Minibinder against a DUF47 family protein: mutation by mutation

The target is a DUF47 family protein from the Asgard group of archaea, and the sequence used here may be only one domain of it. The binder is a minibinder of 64 residues, built mainly from three helices.

Target sequence: MSSDHISRQEMKALDILQDHLRQVLASIKELRGLVDDWFDGKSKNIEAHIEQLEKIENQADTIKWKILDELSGADTMLHREDFMRLVITIDEIVDYAEGTGHRVAFLSRWQPDQESISFIREMMDALFKMMMTLRESIFVLTQNSENSMNIAREIYDLERNIDKLHRNMTNHIYSIEIDHKTLSLALGFIDHLEDMADIGEKVTDAIRIIAVARKGSF

Starting binder sequence: MILTEDEAKATARRLIRESFRAEGLTGPAGLAEAAKRIADTIDNIREAIRLNGSITLTQVESLA

Co-folded model of the target and the binder:
């Protein structure tokens, strides 16, 4: 039998965490829809996307506090503080997705060239894949710590890919004819995308801390 | 275990319907919410297959 034994209190908190992770993935999907409408010249839709991102953030915040309440009452739960840190770190992704959406409101007058569009879409695809991978890793975390860590290792490769895309997009933006205000806003936007990838990497570190501790605490 | 797209969709529908029934969410509001979650999960399954080239049972379970 594995040392990944789980209590009833842990199961309840982890079930609520799955609800939170649904919001995280929904926020990335909404941001992708916002970005797609920006690229298609549908700038009137951007405000509605931002309102939806704000709604998702509010829902995620409520679920986060519900998880933290459950964890605060789980006096016998091993690594309770590590799980609290995990939840708080995951929730930052939703805040950043909303903030990224707000940045597009300032940037939407710029119609990006096809190469810029391609870089941004690749970054969004990698972020979506990252969030699904985090969700899968957390889903198995207390059942199979080693499998959870193996799944989470993919996150480091995804972050390196997003970092490479960020550098290539940065080089591209400096190579095209673009006014300084738009250049500054575009760089800020892709910096936010990279920041979400960095948060995903921090979540992975938190997953590994829990996974390693669970292997040793049986 | 790798699933076909049809197998993944069928699995997701079954897991979500079973979960909602186990919670007693079987009235009209519960059925509507289950349908929304099924639709969202199927979209995520399609996206996972597009991005990864395949999908596993564990990935479907985590998305459901």
């Amino acid at each position: 039998m594995s040392s990944d034994h789980i209590s009833r209190q842990e199961m309840k908190a982890l079930d609520i965490l799955q609800d939170h992770l649904r919001q995280v993935l929904a926020s990335i999907k909404e941001l992708r829809g916002l970005v797609d409408d920006w690229f298609d010249g549908k700038s009137k839709n951007i405000e509605a996307h931002i309102e939806q991102l704000e709604k998702i953030e509010n829902q995620a915040d409520t679920i986060k506090w519900k998880i933290l309440d459950e964890l605060s009452g789980a006096d016998t739960m091993l690594h309770r503080e590590d799980f609290m840190r995990l939840v708080i770190t995951i929730d930052e992704i939703v805040d950043y997705a909303e903030g990224t959406g707000h940045r597009v409101a300032f940037l939407s007058r710029w119609q990006p060239d096809q190469e810029s569009i391609s870089f941004i879409r690749e970054m969004m695809d990698a972020l979506f894949k990252m969030m699904m991978t985090l969700r899968e890793s957390i889903f198995v975390l207390t059942q199979n710590s080693e499998n959870s860590m193996n799944i989470a290792r993919e996150i480091y490769d995804l972050e390196r890919n997003i970092d490479k895309l960020h550098r290539n997009m940065t080089n591209h933006i400096y190579s095209i004819e673009i006014d300084h205000k738009t250049l500054s806003l575009a760089l800020g936007f892709i910096d936010h995308l990279e920041d979400m990838a960095d948060i995903g990497e921090k979540v992975t570190d938190a997953i590994r801390i829990i996974a390693v501790a669970r292997k040793g605490s049986f | 275990m790798i699933l076909t797209e049809d197998e993944a969709k069928a699995t997701a529908r079954r897991l979500i319907r079973e979960s909602f029934r186990a919670e007693g969410l079987t009235g009209p509001a519960g059925l509507a919410e289950a349908a929304k979650r099924i639709a969202d999960t199927i979209d995520n399954i399609r996206e996972a297959i597009r991005l990864n080239g395949s999908i596993t049972l564990t990935q479907v379970e985590s998305l459901a």

The binding site lies on two helical stretches of the target. One runs from D15 to R32 and the other from D125 to V140. The surface is mixed: L25, F128, M132, F139 and V140 offer greasy patches, R22, K29, R32, K129 and R135 carry positive charge, and D15, D19, D125 and E136 carry negative charge. In the starting design, helix 2 of the binder lies across both stretches, with binder L51 on target D125, F128 and K129, while helix 3 covers the end near target R135, E136 and F139. Everything said here about structure and binding comes from computed predictions, not from measurements. Each mutant is made from the best design so far, and its mutations are kept only if the calculation favors it over that design.

1. The first mutant carries N44D, in the middle of binder helix 2. The old asparagine makes a hydrogen bond to target K29. The mutation is favored by the calculation and is carried forward. D44 now forms a salt bridge with K29. A likely reason is charge: aspartate is negative and lysine positive, whereas asparagine is polar but neutral.

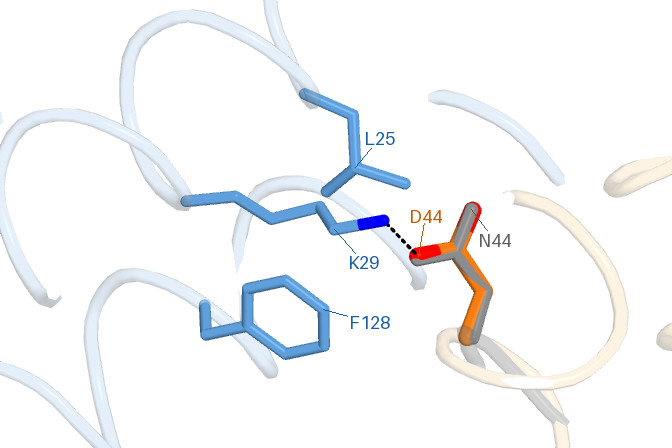
Close-up of N44D, with the old side chain in gray, the new one in orange, and target residues L25, K29 and F128 in blue. Here and below, any dashes link polar atoms that lie close in one sampled model; the text goes by what most predictions agree on, which may be fewer bonds.

2. The next mutant changes N52F, near the end of helix 2, where the asparagine hydrogen-bonds to target K129. The calculation favors this one too, and F52 joins the best design so far. The phenylalanine lies against K129 and M132 of the target, although binder Q59 loses its hydrogen bond to E136. The gain probably reflects the larger, greasy side chain, which suits a methionine better than a small polar one does.

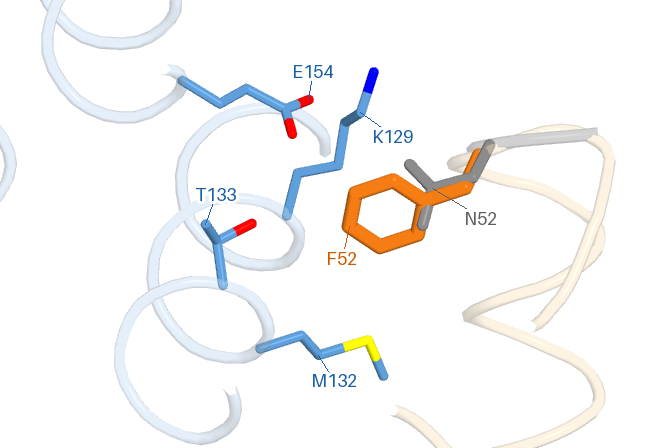
Close-up of N52F beside target residues K129, M132, T133 and E154.

3. E23K sits on binder helix 1, where the glutamate has no steady contact with the target. The result is neutral, so E23 stays. K23 does form a salt bridge with target D15, as opposite charges would suggest. One possible reading is that a single added charge pair at this spot is worth little by itself in the prediction.

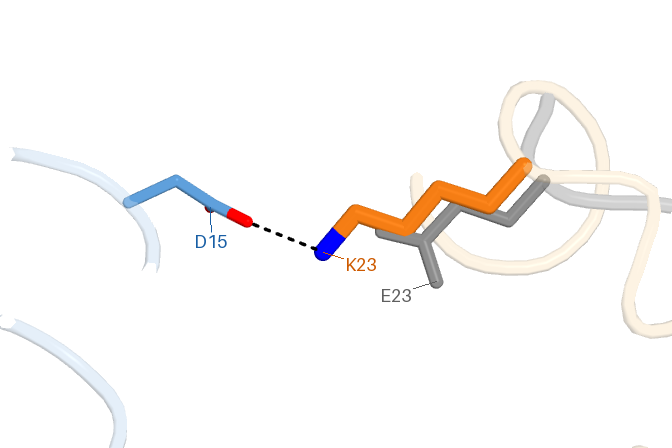
Close-up of E23K and target residue D15.

4. This mutant combines E47L, L51D and T58N. Before the change, binder E47 forms a salt bridge with target R32 and touches F128, L51 covers D125, F128 and K129, and T58 on helix 3 rests on E136. The trio is strongly disfavored by the calculation and is dropped. L47 now touches K29 and F128. D51 pairs with R32 but comes close to D125, which has the same charge, and N58 hardly meets E136. Putting a charge where a greasy leucine sat may contribute, but the three changes cannot be separated.

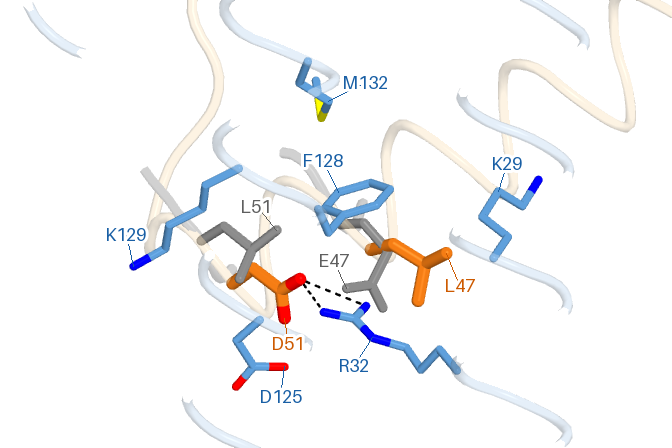
Close-up of E47L and L51D, with target residues K29, R32, D125, F128, K129 and M132.

5. A64I alters the last residue of the binder, whose backbone hydrogen-bonds to target R22. The calculation is indifferent, and A64 stays. I64 keeps the same bond, which is unsurprising because the backbone makes it rather than the side chain. Elsewhere, binder D44, T58 and L63 gain contacts with L25, F139 and M132 respectively, while E47 loses its salt bridge with R32. These shifts may offset one another.

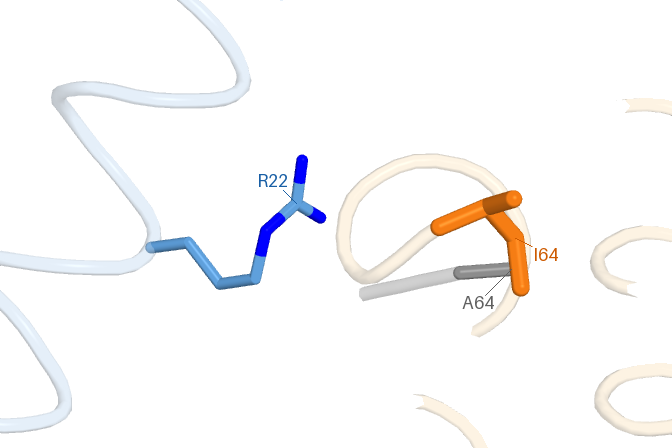
Close-up of A64I and target residue R22.

6. L51Y tests position 51 alone. The leucine lies against target D125, F128 and K129. The mutation is strongly disfavored by the calculation, and L51 remains. On paper Y51 looks good: it touches the same three residues and adds a hydrogen bond to D125. However, binder R50 loses its salt bridge with D125. The larger, more polar side chain may fit poorly here, though the contacts alone do not account for so large a drop.

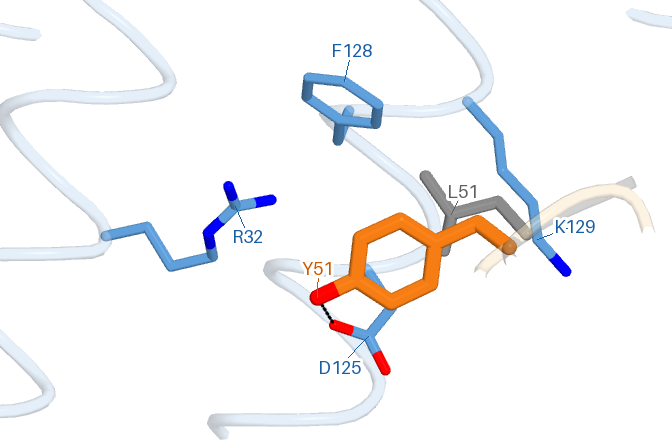
Close-up of L51Y with target residues R32, D125, F128 and K129.

7. L63Q lies near the end of helix 3, where the leucine's backbone hydrogen-bonds to target R135. The calculation rates the mutant as level with the best design so far, which stays unchanged. Q63 keeps the backbone bond, adds a hydrogen bond to R135, and touches both M132 and R135. Meanwhile, the salt bridge between binder E47 and target R32 disappears. The polar gain may simply be balanced by that lost charge pair.

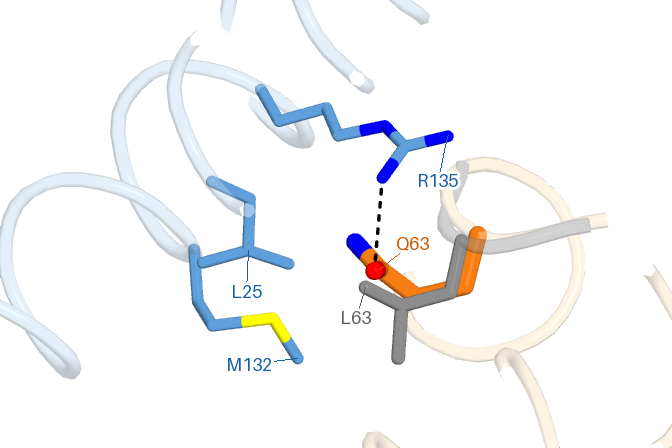
Close-up of L63Q with target residues L25, M132 and R135.

8. Three mutations come together here: R50H, F52Y and S62R. In the parent, binder R50 forms a salt bridge with target D125 while sitting near R32, F52 covers K129 and M132, and S62 touches E136 and F139 and makes a backbone hydrogen bond to R135. The mutant is strongly disfavored by the calculation and is not kept. No reliable placement of the binder emerges, so there are no new contacts to read. An arginine at 62 would bring positive charge towards R135, a possible problem, but no one mutation can be blamed.

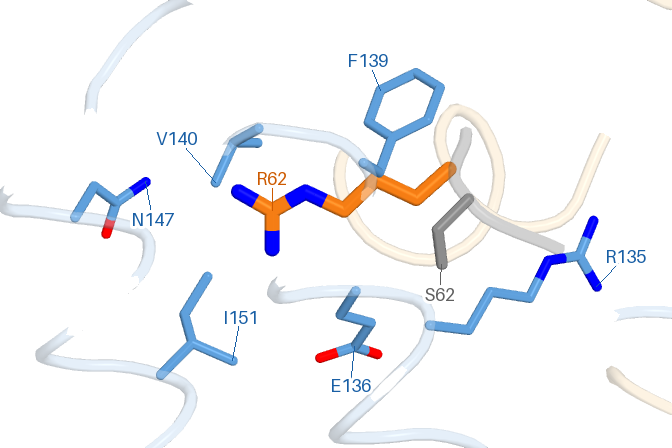
Close-up of S62R with target residues R135, E136, F139, V140, N147 and I151.

9. R37M, L51A and F52L all fall on helix 2. Binder R37 lies against target R22 despite the matching charge, L51 covers D125, F128 and K129, and F52 covers K129 and M132. The set is disfavored by the calculation, and all three old residues stay. M37 still touches R22, A51 keeps only F128, and L52 meets F128 and K129. The E47 salt bridge with R32 is lost, while D44, Q59 and L63 gain greasy contacts. Smaller side chains at 51 and 52 probably cover less of the target, though the shares of the three changes are unknown.

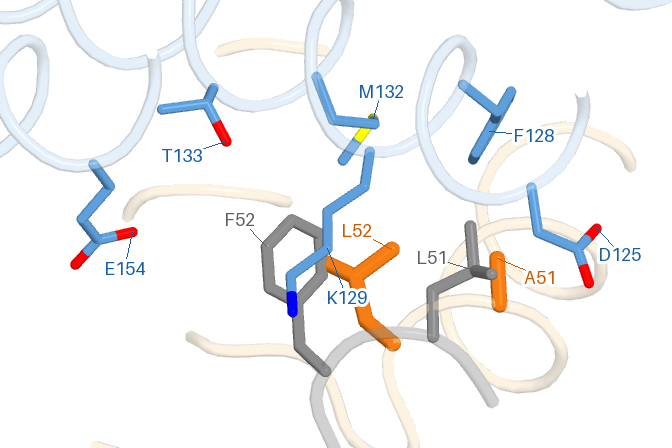
Close-up of L51A and F52L with target residues D125, F128, K129, M132, T133 and E154.

10. This mutant joins E23K, D44N and L63I; the second restores the asparagine of the starting design. Before the change, E23 has no steady contact, D44 forms a salt bridge with target K29, and the backbone of L63 hydrogen-bonds to R135. The combination is favored by the calculation, and all three mutations are carried forward. K23 pairs with D15, N44 touches L25 and K29 and hydrogen-bonds to K29, and I63 lies on M132 and R135. The E47 salt bridge with R32 and the S62 contact with E136 are lost. The added greasy contact at 63 may help, but the gain belongs to the set.

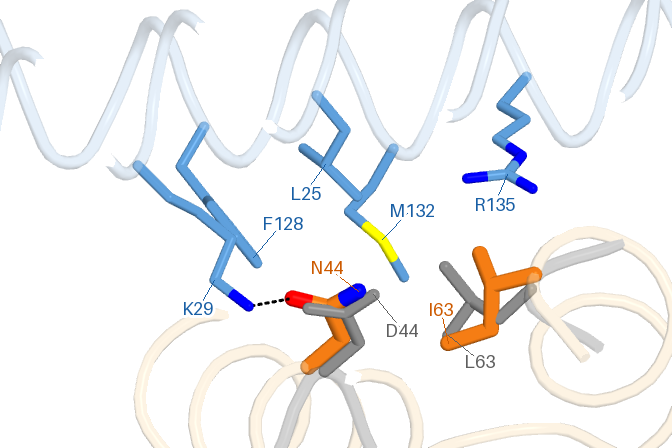
Close-up of D44N and L63I with target residues L25, K29, F128, M132 and R135.

11. R37H returns to position 37, where the binder's arginine rests against target R22, a residue of like charge. The outcome is neutral, and R37 stays. H37 touches R22 and hydrogen-bonds to it, and binder D40 gains a salt bridge with the same residue. S62 regains contact with E136 but gives up its backbone hydrogen bond to R135. Easing the charge clash may be offset by that loss.

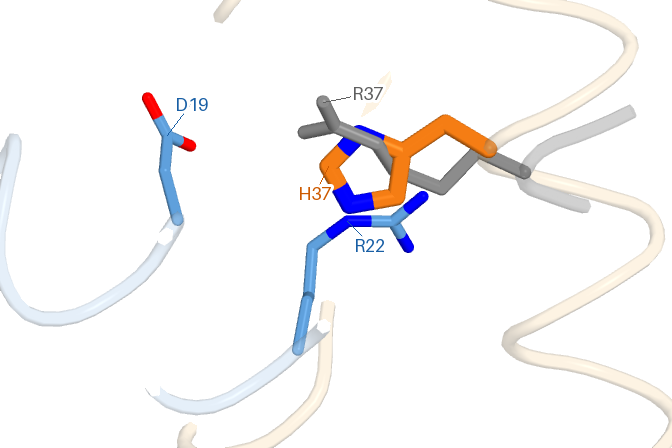
Close-up of R37H with target residues D19 and R22.

12. N44R replaces the asparagine that touches target L25 and K29 and hydrogen-bonds to K29. Made alone, this mutation is strongly disfavored by the calculation, and N44 remains. The prediction gives no trustworthy position for the binder, so new contacts cannot be described. The likely reason is repulsion, since arginine would bring a positive charge towards the positive K29.

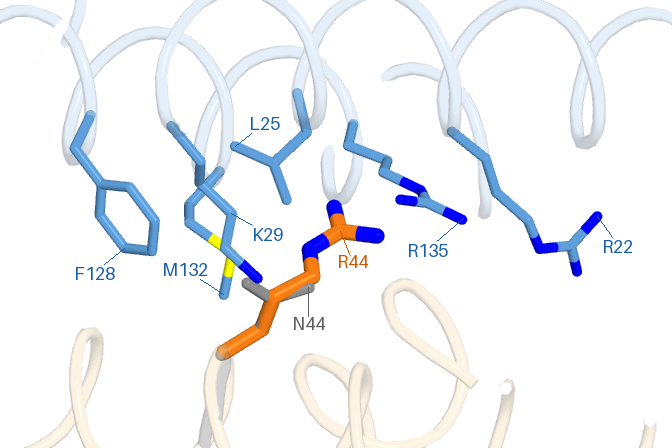
Close-up of N44R laid onto the earlier design's pose, with target residues R22, L25, K29, F128, M132 and R135.

13. R37D reverses the charge at position 37, next to target R22. Again the calculation sees no real difference, and the arginine is retained. D37 forms a salt bridge with R22 and also a backbone hydrogen bond to it. Binder D40 and T41 reach R22 as well, and S62 touches E136, but D43 lets go of its salt bridge with K29. Opposite charges suit each other here, yet the lost pair at K29 may cancel the benefit.

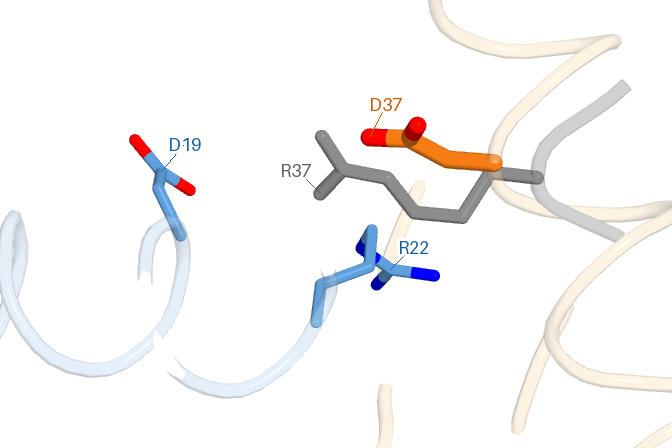
Close-up of R37D with target residues D19 and R22.

14. E61L is a change on helix 3, where the glutamate lies against target F139. The mutation is neutral by the calculation and is not adopted. L61 touches F139 just as E61 does. A greasy side chain would seem the more natural partner for a phenylalanine, but the contact partner does not change, which may be why little else does.

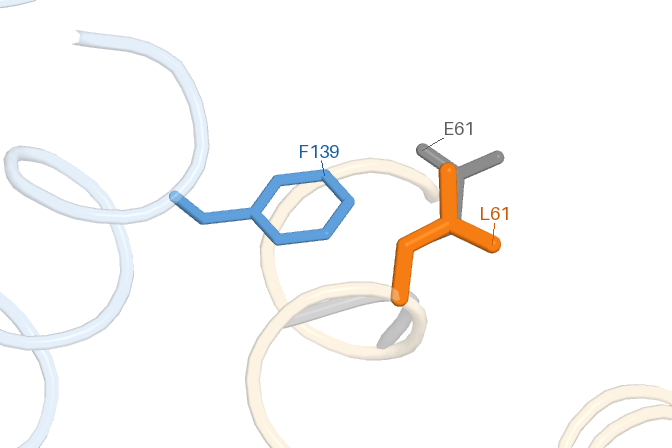
Close-up of E61L and target residue F139.

15. D40E, F52H and A64M are made together. In the parent, binder D40 only grazes target K29, F52 covers K129 and M132, and the backbone of A64 hydrogen-bonds to R22. The calculation disfavors the mutant, and none of the three is kept. E40 still only grazes K29, H52 holds K129 but loses M132, and M64 makes backbone hydrogen bonds to R22 and R135. E47 regains its salt bridge with R32, whereas K23 loses the one with D15. Histidine is more polar than phenylalanine and may suit M132 less well, but the three effects remain entangled.

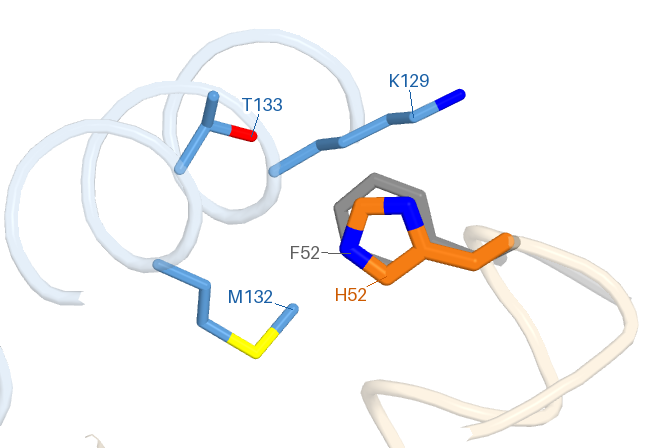
Close-up of F52H with target residues K129, M132 and T133.

16. E47R, A48P and L51F all alter helix 2. Binder E47 lies against target F128 and near D125, A48 makes slight contact with F128 and M132, and L51 covers D125, F128 and K129. The trio is strongly disfavored by the calculation and goes no further. The binder's position is no longer predicted with any certainty, so the new side chains have no readable contacts. Proline commonly disrupts the middle of a helix, which is one plausible cause among three.

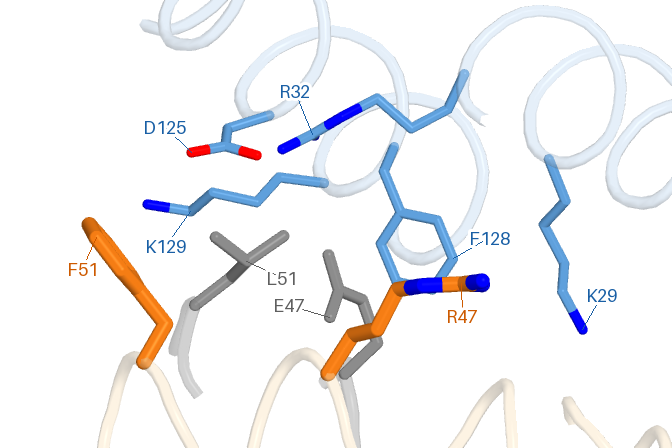
Close-up of E47R and L51F laid onto the earlier design's pose, with target residues K29, R32, D125, F128 and K129.

17. N44Q, E47R and L51F repeat two of those changes without the proline. Here N44 touches target L25 and K29 and hydrogen-bonds to K29, while E47 and L51 have the contacts just described. This mutant, too, is strongly disfavored by the calculation, and the best design so far stands. Once more no dependable pose results. Proline is therefore not needed for such a failure; arginine at 47 would add positive charge near R32, but the cause cannot be pinned down.

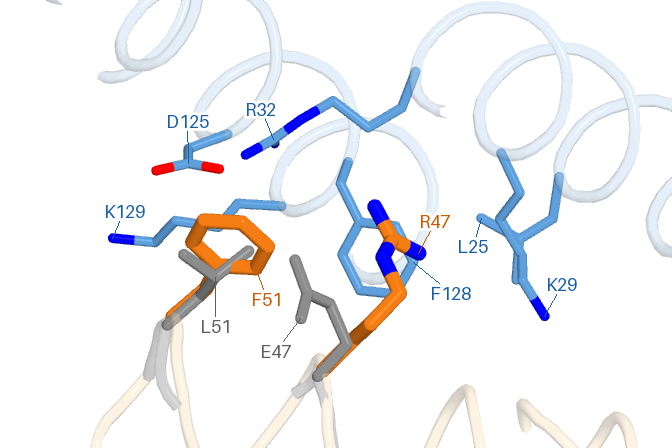
Close-up of E47R and L51F laid onto the earlier design's pose, with target residues L25, K29, R32, D125, F128 and K129.

18. R21E lies on helix 1, where the arginine has no steady contact with the target. The calculation is neutral about it, and R21 stays. E21 has no steady contact either. Reversing a charge that meets nothing on the target would be expected to matter little.

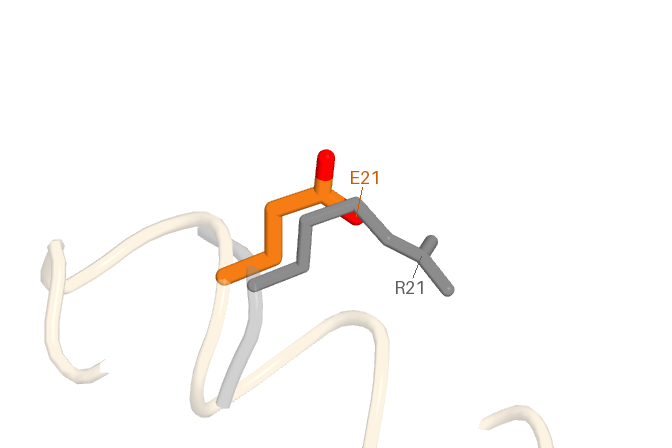
Close-up of R21E, with no target residue close enough to be drawn.

The best design overall is the mutant from paragraph 10. It differs from the start by E23K, N52F and L63I, since position 44 is asparagine again, and the calculation strongly favors it over the starting design.

Final binder sequence: MILTEDEAKATARRLIRESFRAKGLTGPAGLAEAAKRIADTIDNIREAIRLFGSITLTQVESIA

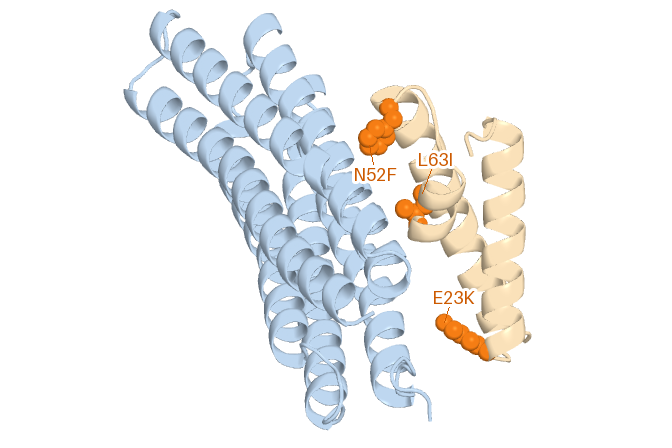
The whole final complex, with the target in pale blue, the binder in pale orange, and the side chains that differ from the start as orange spheres.

What this target wants from a binder, as far as the predictions go, is a greasy core on helix 2 with well-placed polar and charged residues around it. Position 51 favors leucine against D125, F128 and K129. Tyrosine fails there alone, while aspartate, alanine and phenylalanine appear only in disfavored combinations. Position 52 favors phenylalanine over asparagine, covering K129 and M132; tyrosine, leucine and histidine have been seen only in mixed sets that lose.

Position 44 faces K29 and favors a small polar or negative residue. Both asparagine and aspartate serve, and arginine is best avoided. Glutamate at 47 and arginine at 50 look worth keeping near R32 and D125, though their replacements were never tested alone. Isoleucine at 63 and lysine at 23 belong to a favored set, but their separate shares are unknown, and lysine at 23 is neutral alone.

Other positions are forgiving. Position 37 accepts arginine, histidine or aspartate beside R22, and single changes at 21, 61 and 64 make little difference. The broader lesson is that a new hydrogen bond or salt bridge does not guarantee a better prediction: Y51 and D37 both gain one, yet neither mutant is favored.